Client: How does a binder cover exposed hydrophobic side chains when charged ones lie among them? That is the problem on this Lrp/AsnC family transcriptional regulator from Pseudomonadota.

Target: MTKAADIDDHDVRILNALNEDGRISWRDLSDRIGLSLTPTLRRVRRLEESGIIRGYSARLDRDRLVGAMTVFITVTMERQIDDVLRAFEAKIGAQAEIVSAFLVTGVSDYLIHAAVRDLEHYRDLLAELTRIPGVAHIQSSFALKAITPLETGNLRPLHVPEPCVPEEGE

Starting minibinder: GGRRGSRRRRRRRELQEQLERIDLMIIILKLLRKKAAAAGDTSLQSIEAKTKFANFMLKHFNNPEDLEKIVEELEAQ

Predicted structure:
């Protein structure tokens, strides 16, 4: 059973380095965290196997690839029927324009973050949403300024649980 | 029945009006950009200007009739 205190200061440094540059060489990583290559690789493998590192991916310029107009769309459904909600969620999950979407509390049922090229693209997206069965109301707000944009930044300092006593002679 | 059918027709009408509103907003933006271009002003071509325009129009004009009046006024100029 993995203990809650399996992450130590070296592990945090590894995670920050990989979050900054997922293609960092193992040599540069080991130099940066102050360990030799073998214990560094062992720690990376453990972090991957435990699921703390969920994978690696490229950071993409969505403005150039999809569109630079950011819109937040709230959707209210006629009824909260599971089959209707699942069908809606499947439909929006297939849309390339949708960056993220959430079932939310409050007067609306869904909050959707989308990226579009222009008002014509937005109009086409809106038309698709209005055709989904069960949609009762849609309201949109375009983002004027990204204050904290979709973040790929470093791991912020958090309280790190105290390390467990290791069994190996590291 | 009738009461449930009346609500569905009203909601479908409201959704269709949102689409008509967006179509009219696009026409208005094109007319404003044409007028601005004639005066050598390209500021309405930026993403920032389009976004501010979209938010202003969505916030202040709730139905297509208001936007139709604006189109008529701009075309009369």
């Amino acid at each position: 059973m993995t203990k809650a205190a399996d992450i130590d200061d070296h592990d945090v440094r590894i995670l920050n380095a990989l979050n900054e540059d997922g293609r960092i060489s193992w040599r540069d990583l080991s130099d940066r965290i102050g360990l030799s290559l073998t214990p560094t690789l062992r720690r990376v493998r453990r972090l991957e196997e435990s699921g703390i590192i969920r994978g690696y991916s490229a950071r993409l310029d969505r403005d150039r690839l999809v569109g630079a107009m950011t819109v937040f769309i709230t959707v209210t459904m006629e009824r909260q029927i599971d089959d209707v909600l699942r069908a809606f969620e499947a439909k929006i999950g297939a849309q390339a324009e949708i960056v993220s979407a959430f079932l939310v509390t409050g007067v609306s049922d869904y909050l959707i973050h989308a990226a579009v090229r222009d008002l014509e693209h937005y109009r086409d997206l809106l038309a698709e949403l209005t055709r989904i069965p069960g949609v009762a109301h849609i309201q949109s707000s375009f983002a004027l300024k990204a204050i904290t944009p979709l973040e790929t930044g470093n791991l912020r300092p958090l309280h790190v649980p105290e390390p467990c006593v290791p069994e190996e002679g590291e | 029945g009738g009461r449930r059918g009346s609500r569905r027709r009203r909601r479908r009408r409201e959704l269709q009006e949102q689409l008509e509103r967006i179509d009219l907003m696009i026409i208005i933006l094109k007319l404003l950009r044409k007028k601005a271009a004639a005066a050598g002003d390209t500021s309405l071509q930026s993403i920032e200007a389009k976004t501010k325009f979209a938010n202003f129009m969505l916030k202040h004009f709730n139905n297509p009739e208001d936007l139709e009046k604006i189109v008529e006024e701009l075309e009369a100029q």

Consultant: The starting binder lays two helices across a target helix and the neighbouring strands and loops. All structures and binding effects here are inferred by computation, not observed.

Client: The first trial is I22R. Binder I22, in helix 1, rests against target Y122 and R123. Would arginine hold on more firmly?

Consultant: No, far less firmly by prediction, and no reliable pose emerges. It probably replaces useful nonpolar packing with a positive charge beside the target's own arginine.

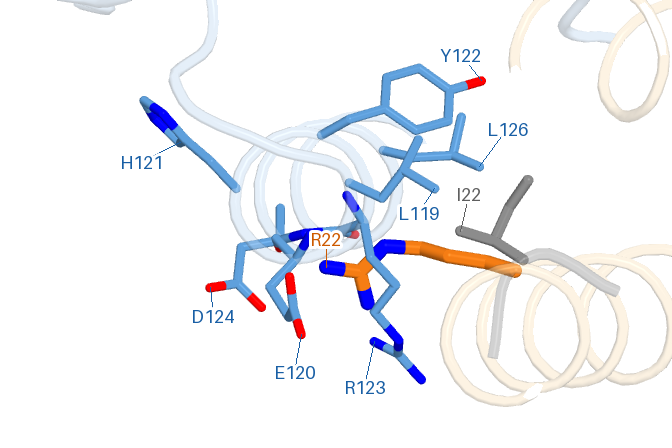
I22R overlaid on the earlier pose near Y122 and R123, with the old side chain gray, the new one orange and target residues blue. The close-ups each come from a single predicted structure, whose polar contacts are dashed; the text follows the consensus of the predictions, so the two can differ.

Client: Binder T51, in helix 2, touches target F142 and L144. Could T51W weaken the interaction?

Consultant: Yes, it is predicted to, and the binder's placement becomes uncertain. The indole may be too bulky here.

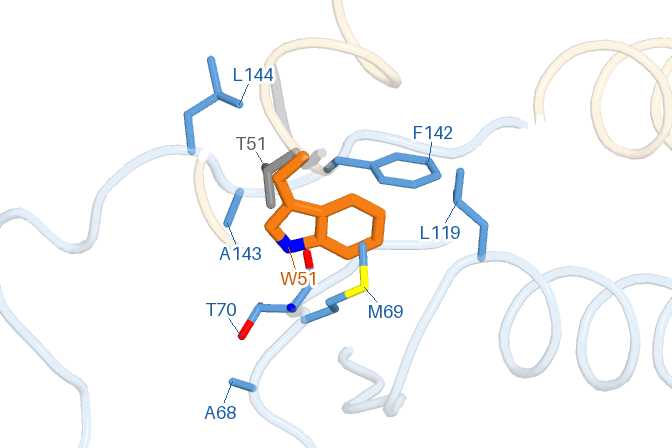
T51W with target M69, F142 and L144.

Client: Binder L29, in helix 1, only grazes target L119. Would L29M help or hurt?

Consultant: Neither, in the prediction. Methionine makes no lasting contact, so this position seems peripheral.

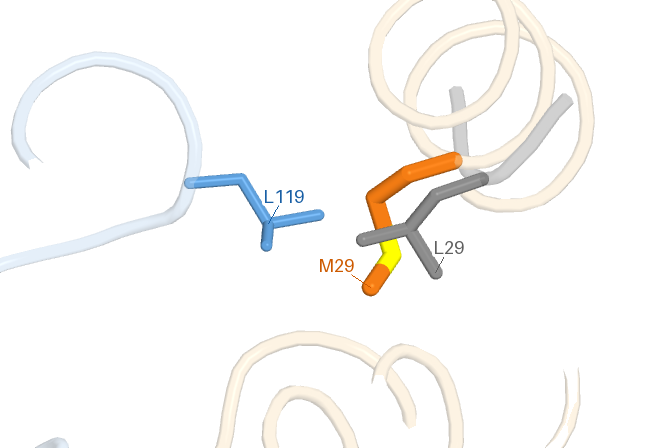
L29M with target L119.

Client: Next is R11L+I22A+D23S+I26V, all in helix 1. R11 touches target A136 and forms a salt bridge with E78, D23 forms one with R123, and the isoleucines cover target L119, E120, Y122 and R123. Is it worth synthesizing for tighter binding?

Consultant: No, it is expected to bind far worse, with no dependable pose. Packing and charge pairs are stripped together, so no single mutation can be blamed.

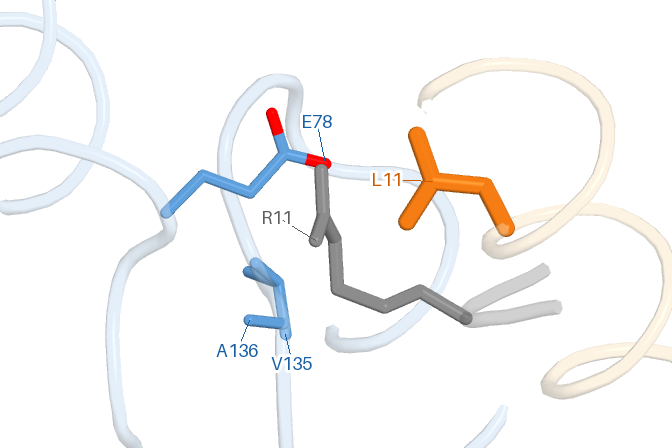
R11L overlaid on the earlier pose near target E78, V135 and A136.

Client: Take R11H+L19D+F53V+N55S. Besides R11's contacts, L19 lies on target R123, L126 and A127, F53 meets L119, and N55 touches F142 and L144 while hydrogen-bonding to the F142 backbone. Favourable or unfavourable?

Consultant: Strongly unfavourable, as modelled, and the pose is unresolved. Burying aspartate against target L126 is one plausible cost among several.

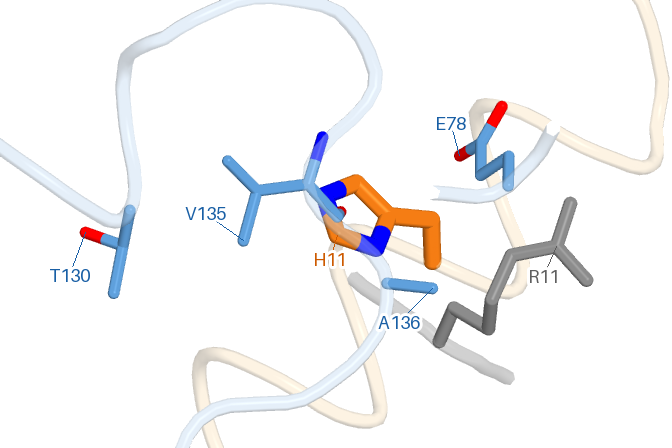
R11H overlaid on the earlier pose near target E78 and A136.

Client: With R11A alone, removing the side chain that pairs with target E78, would the binder hold more firmly?

Consultant: Yes, it is predicted to, and this becomes the incumbent. A11 touches target A136 and the pose shifts: binder M57 reaches target L119 and F142, and F53 reaches M69, while I47, T51 and A54 lose some packing. The salt bridge is evidently dispensable; perhaps the small residue lets the binder settle differently.

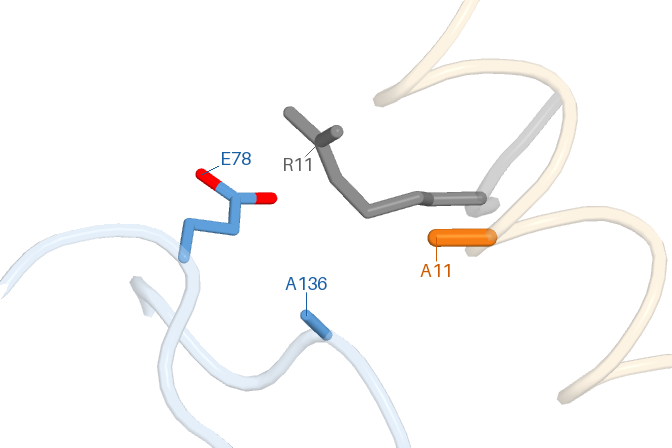
R11A with target E78 and A136.

Client: Binder A54 now touches target L144, and F61, in a loop, lies on target S140 and F142. Could A54Q+F61V weaken things?

Consultant: Yes, the predicted weakening is large. Q54 meets target M69 and L119, but V61 loses contact. In the shifted pose, binder K50 pairs with target D118 and E120, while K30 loses E120. The new salt bridges apparently cannot offset the disruption.

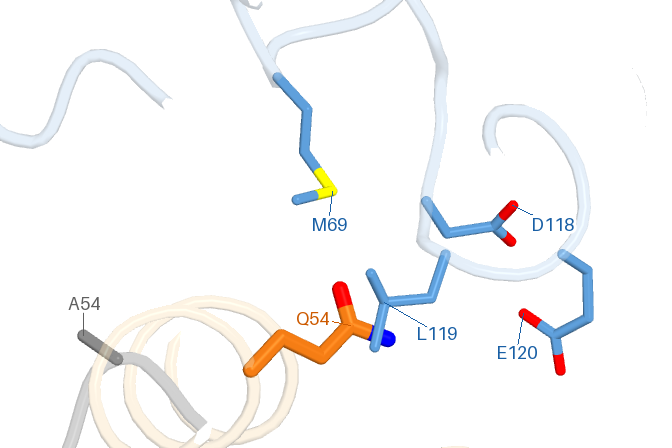
A54Q near target M69 and L119, with the old binder overlaid on the new pose.

Client: Would R4L+L19A+M25V+F61W help or hurt? Binder R4 sits near the like-charged target R79, M25 brushes L119, and L19 and F61 pack as described.

Consultant: It is predicted to hurt badly, leaving no trustworthy pose. Alanine may leave a gap over target L126, though the other mutations could contribute.

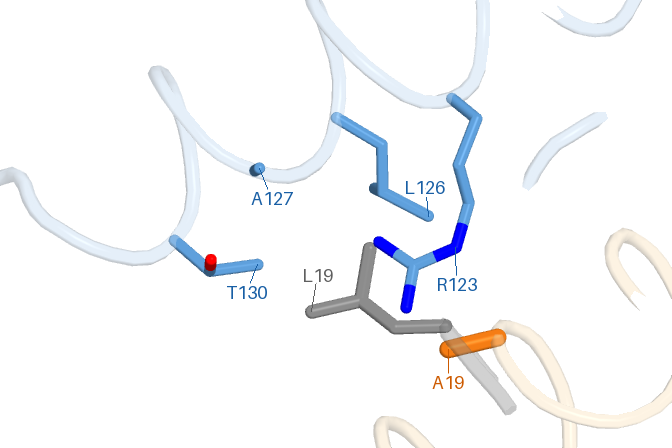
L19A with target R123, L126, A127 and T130.

Client: In the incumbent, I22 still meets target Y122 and R123, while I47, T51 and K52 in helix 2 have no stable contacts. Is I22V+I47V+T51A+K52R worth making?

Consultant: Likely so: predicted binding improves, making it the incumbent. V22 keeps its partners, V47 meets target A68, R52 meets L144, and A51 skims the surface around F142. The pose shifts, bringing binder K50 onto target M69 and A54 onto F142, while M57 lets go. Smaller side chains may seat the helices better, but the credit is shared.

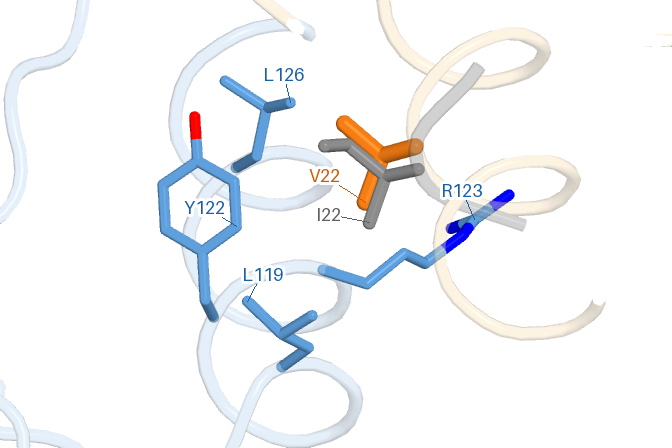
I22V with target Y122, R123 and L126.

Client: Binder R8, in helix 1, hardly reaches target E78. Is R8A favourable?

Consultant: It looks neutral in the prediction, so the incumbent stays. Alanine is just as marginal there, suggesting that the charge adds little.

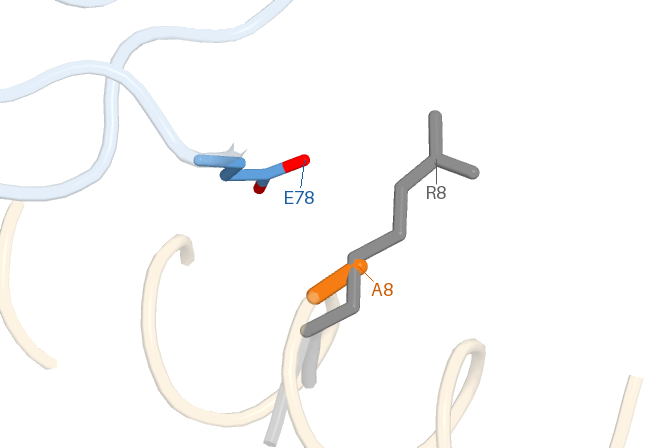
R8A with target E78.

Client: Binder Q18 hydrogen-bonds to the backbone of target I138, and F53 rests on L119. Would Q18R+F53I grip more firmly?

Consultant: No, the computed grip is much weaker. R18 keeps the bond and adds packing on target L126 and I138, but I53 loses contact. Losing the ring's reach may matter, though arginine could also be costly.

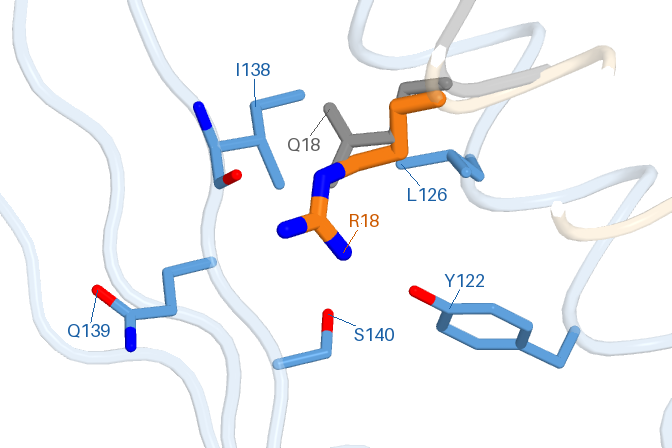
Q18R with target L126 and I138.

Client: Could R4K+A11T+V47T+L58E weaken binding? Binder R4 is near target R79, A11 now just brushes A136, V47 touches A68, and L58 lies on F142.

Consultant: Yes, the prediction is weaker. T11 packs against target A136, but K4 and T47 have no lasting contacts, and E58 lies on L144 instead. Binder A54 also loses F142. Making helix 2's nonpolar face more polar is a likely cost.

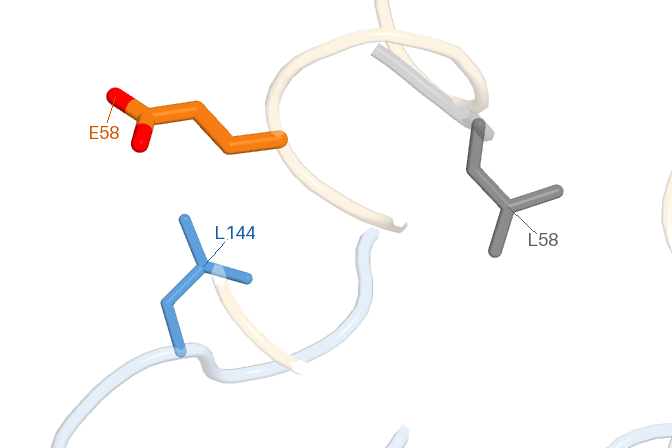
L58E near target L144, with the old binder overlaid on the new pose.

Client: Would L15A+L19R+I26V+R52Y help or hurt? Binder L15 covers target T130, V135 and I138; L19 covers L126, A127 and T130; I26 covers L119, E120 and R123; and R52 touches L144.

Consultant: It is expected to hurt greatly. Y52 keeps target L144 and R19 hydrogen-bonds to T130, but R19 leaves L126, V26 leaves R123, and A15 only grazes A136. One new hydrogen bond probably cannot repay so much lost packing.

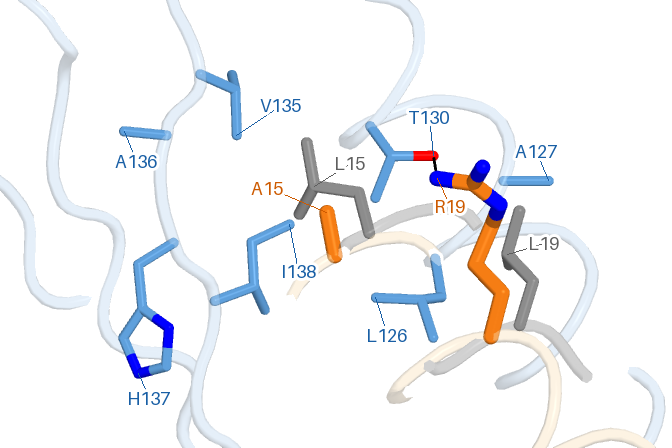
L19R and L15A with target L126, T130, V135 and I138.

Client: In helix 2, K50 lies against target M69, and K59 has no regular partner. Is K50V+K59E worth synthesizing?

Consultant: Yes, it is predicted to bind better and becomes the incumbent. V50 touches both target M69 and L119, which plausibly suit valine better than lysine. E59 makes no lasting contact, but an indirect contribution remains possible.

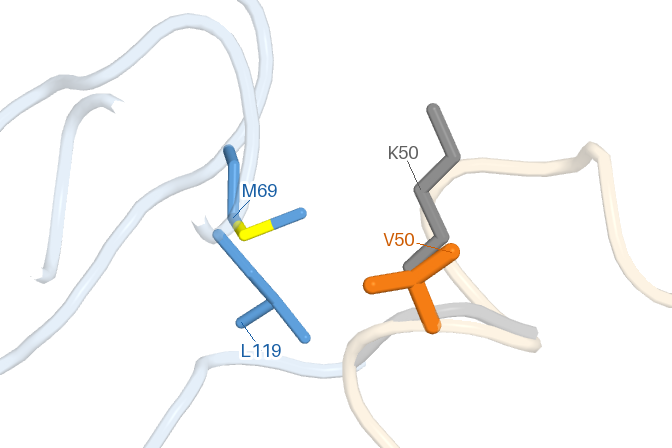
K50V with target M69 and L119.

Client: With binder V50 on those residues, is V50I favourable or unfavourable?

Consultant: Neither; predicted binding is similar, and valine stays. I50 keeps the same partners, while binder M25 gains target L119 and V47 loses M69. Either branched side chain seems adequate.

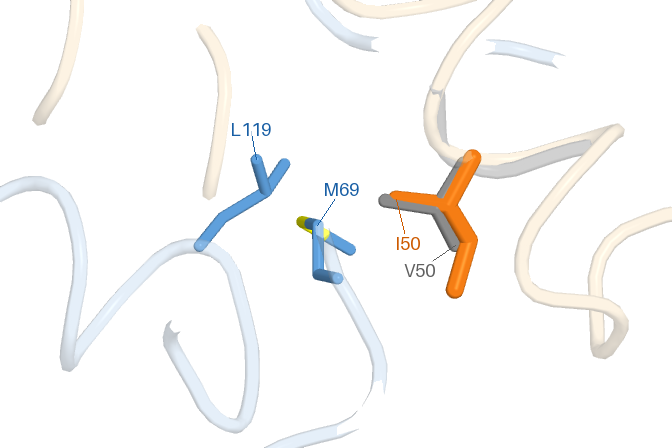
V50I with target M69 and L119.

Client: Would L15F+Q18K+K30G+N55K hold more firmly? Binder L15 covers target T130, V135 and I138, Q18 and N55 bond to the backbones of I138 and F142, and K30 pairs with E120.

Consultant: No, far less firmly, as modelled. K18 keeps its bond, but F15 trades target I138 for A136, G30 loses the salt bridge, and K55 leaves F142 for L144. Glycine may also destabilize helix 1; these effects cannot be separated.

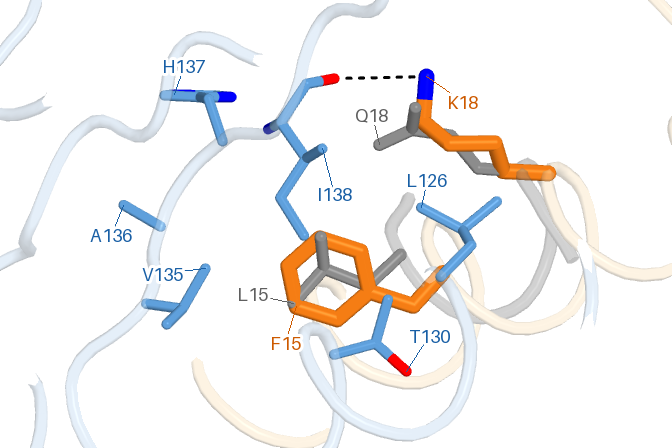
L15F and Q18K with target T130, V135, A136 and I138.

Client: Which design is best overall?

Consultant: The one carrying R11A+I22V+I47V+K50V+T51A+K52R+K59E. It has a confidently modelled interface and is predicted to bind far better than the start.

Final sequence: GGRRGSRRRRARRELQEQLERVDLMIIILKLLRKKAAAAGDTSLQSVEAVARFANFMLEHFNNPEDLEKIVEELEAQ

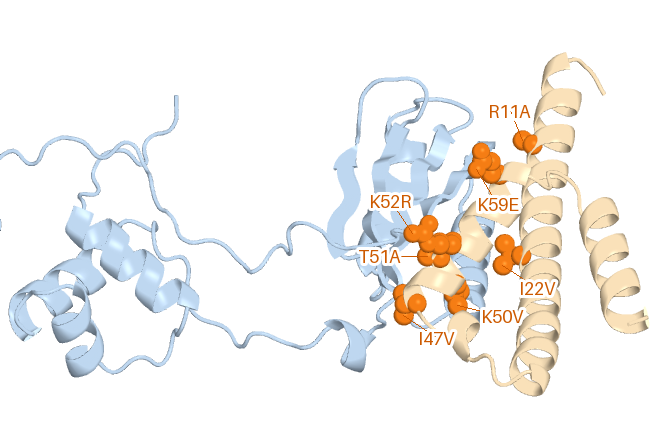
The final complex, with the target pale blue, the binder pale orange and side chains that differ from the start as orange spheres.

Client: So what does this target want?

Consultant: The predictions favor aliphatic residues at binder positions 15, 19, 22 and 26, covering the target helix from L119 to T130 and nearby I138. On helix 2, they favor V47 and valine or isoleucine at 50 over target A68, M69 and L119, with F53 on L119 and A54 and L58 on F142. Alanine suits binder positions 11 and 51.

The best model also keeps binder Q18 and N55 bonded to the target backbone, and D23 and K30 paired with target R123 and E120, though none is tested alone. The predictions argue against arginine at 22 and tryptophan at 51 and, less directly, against shrinking the leucines at 15 and 19 or putting charges at 19 and 58.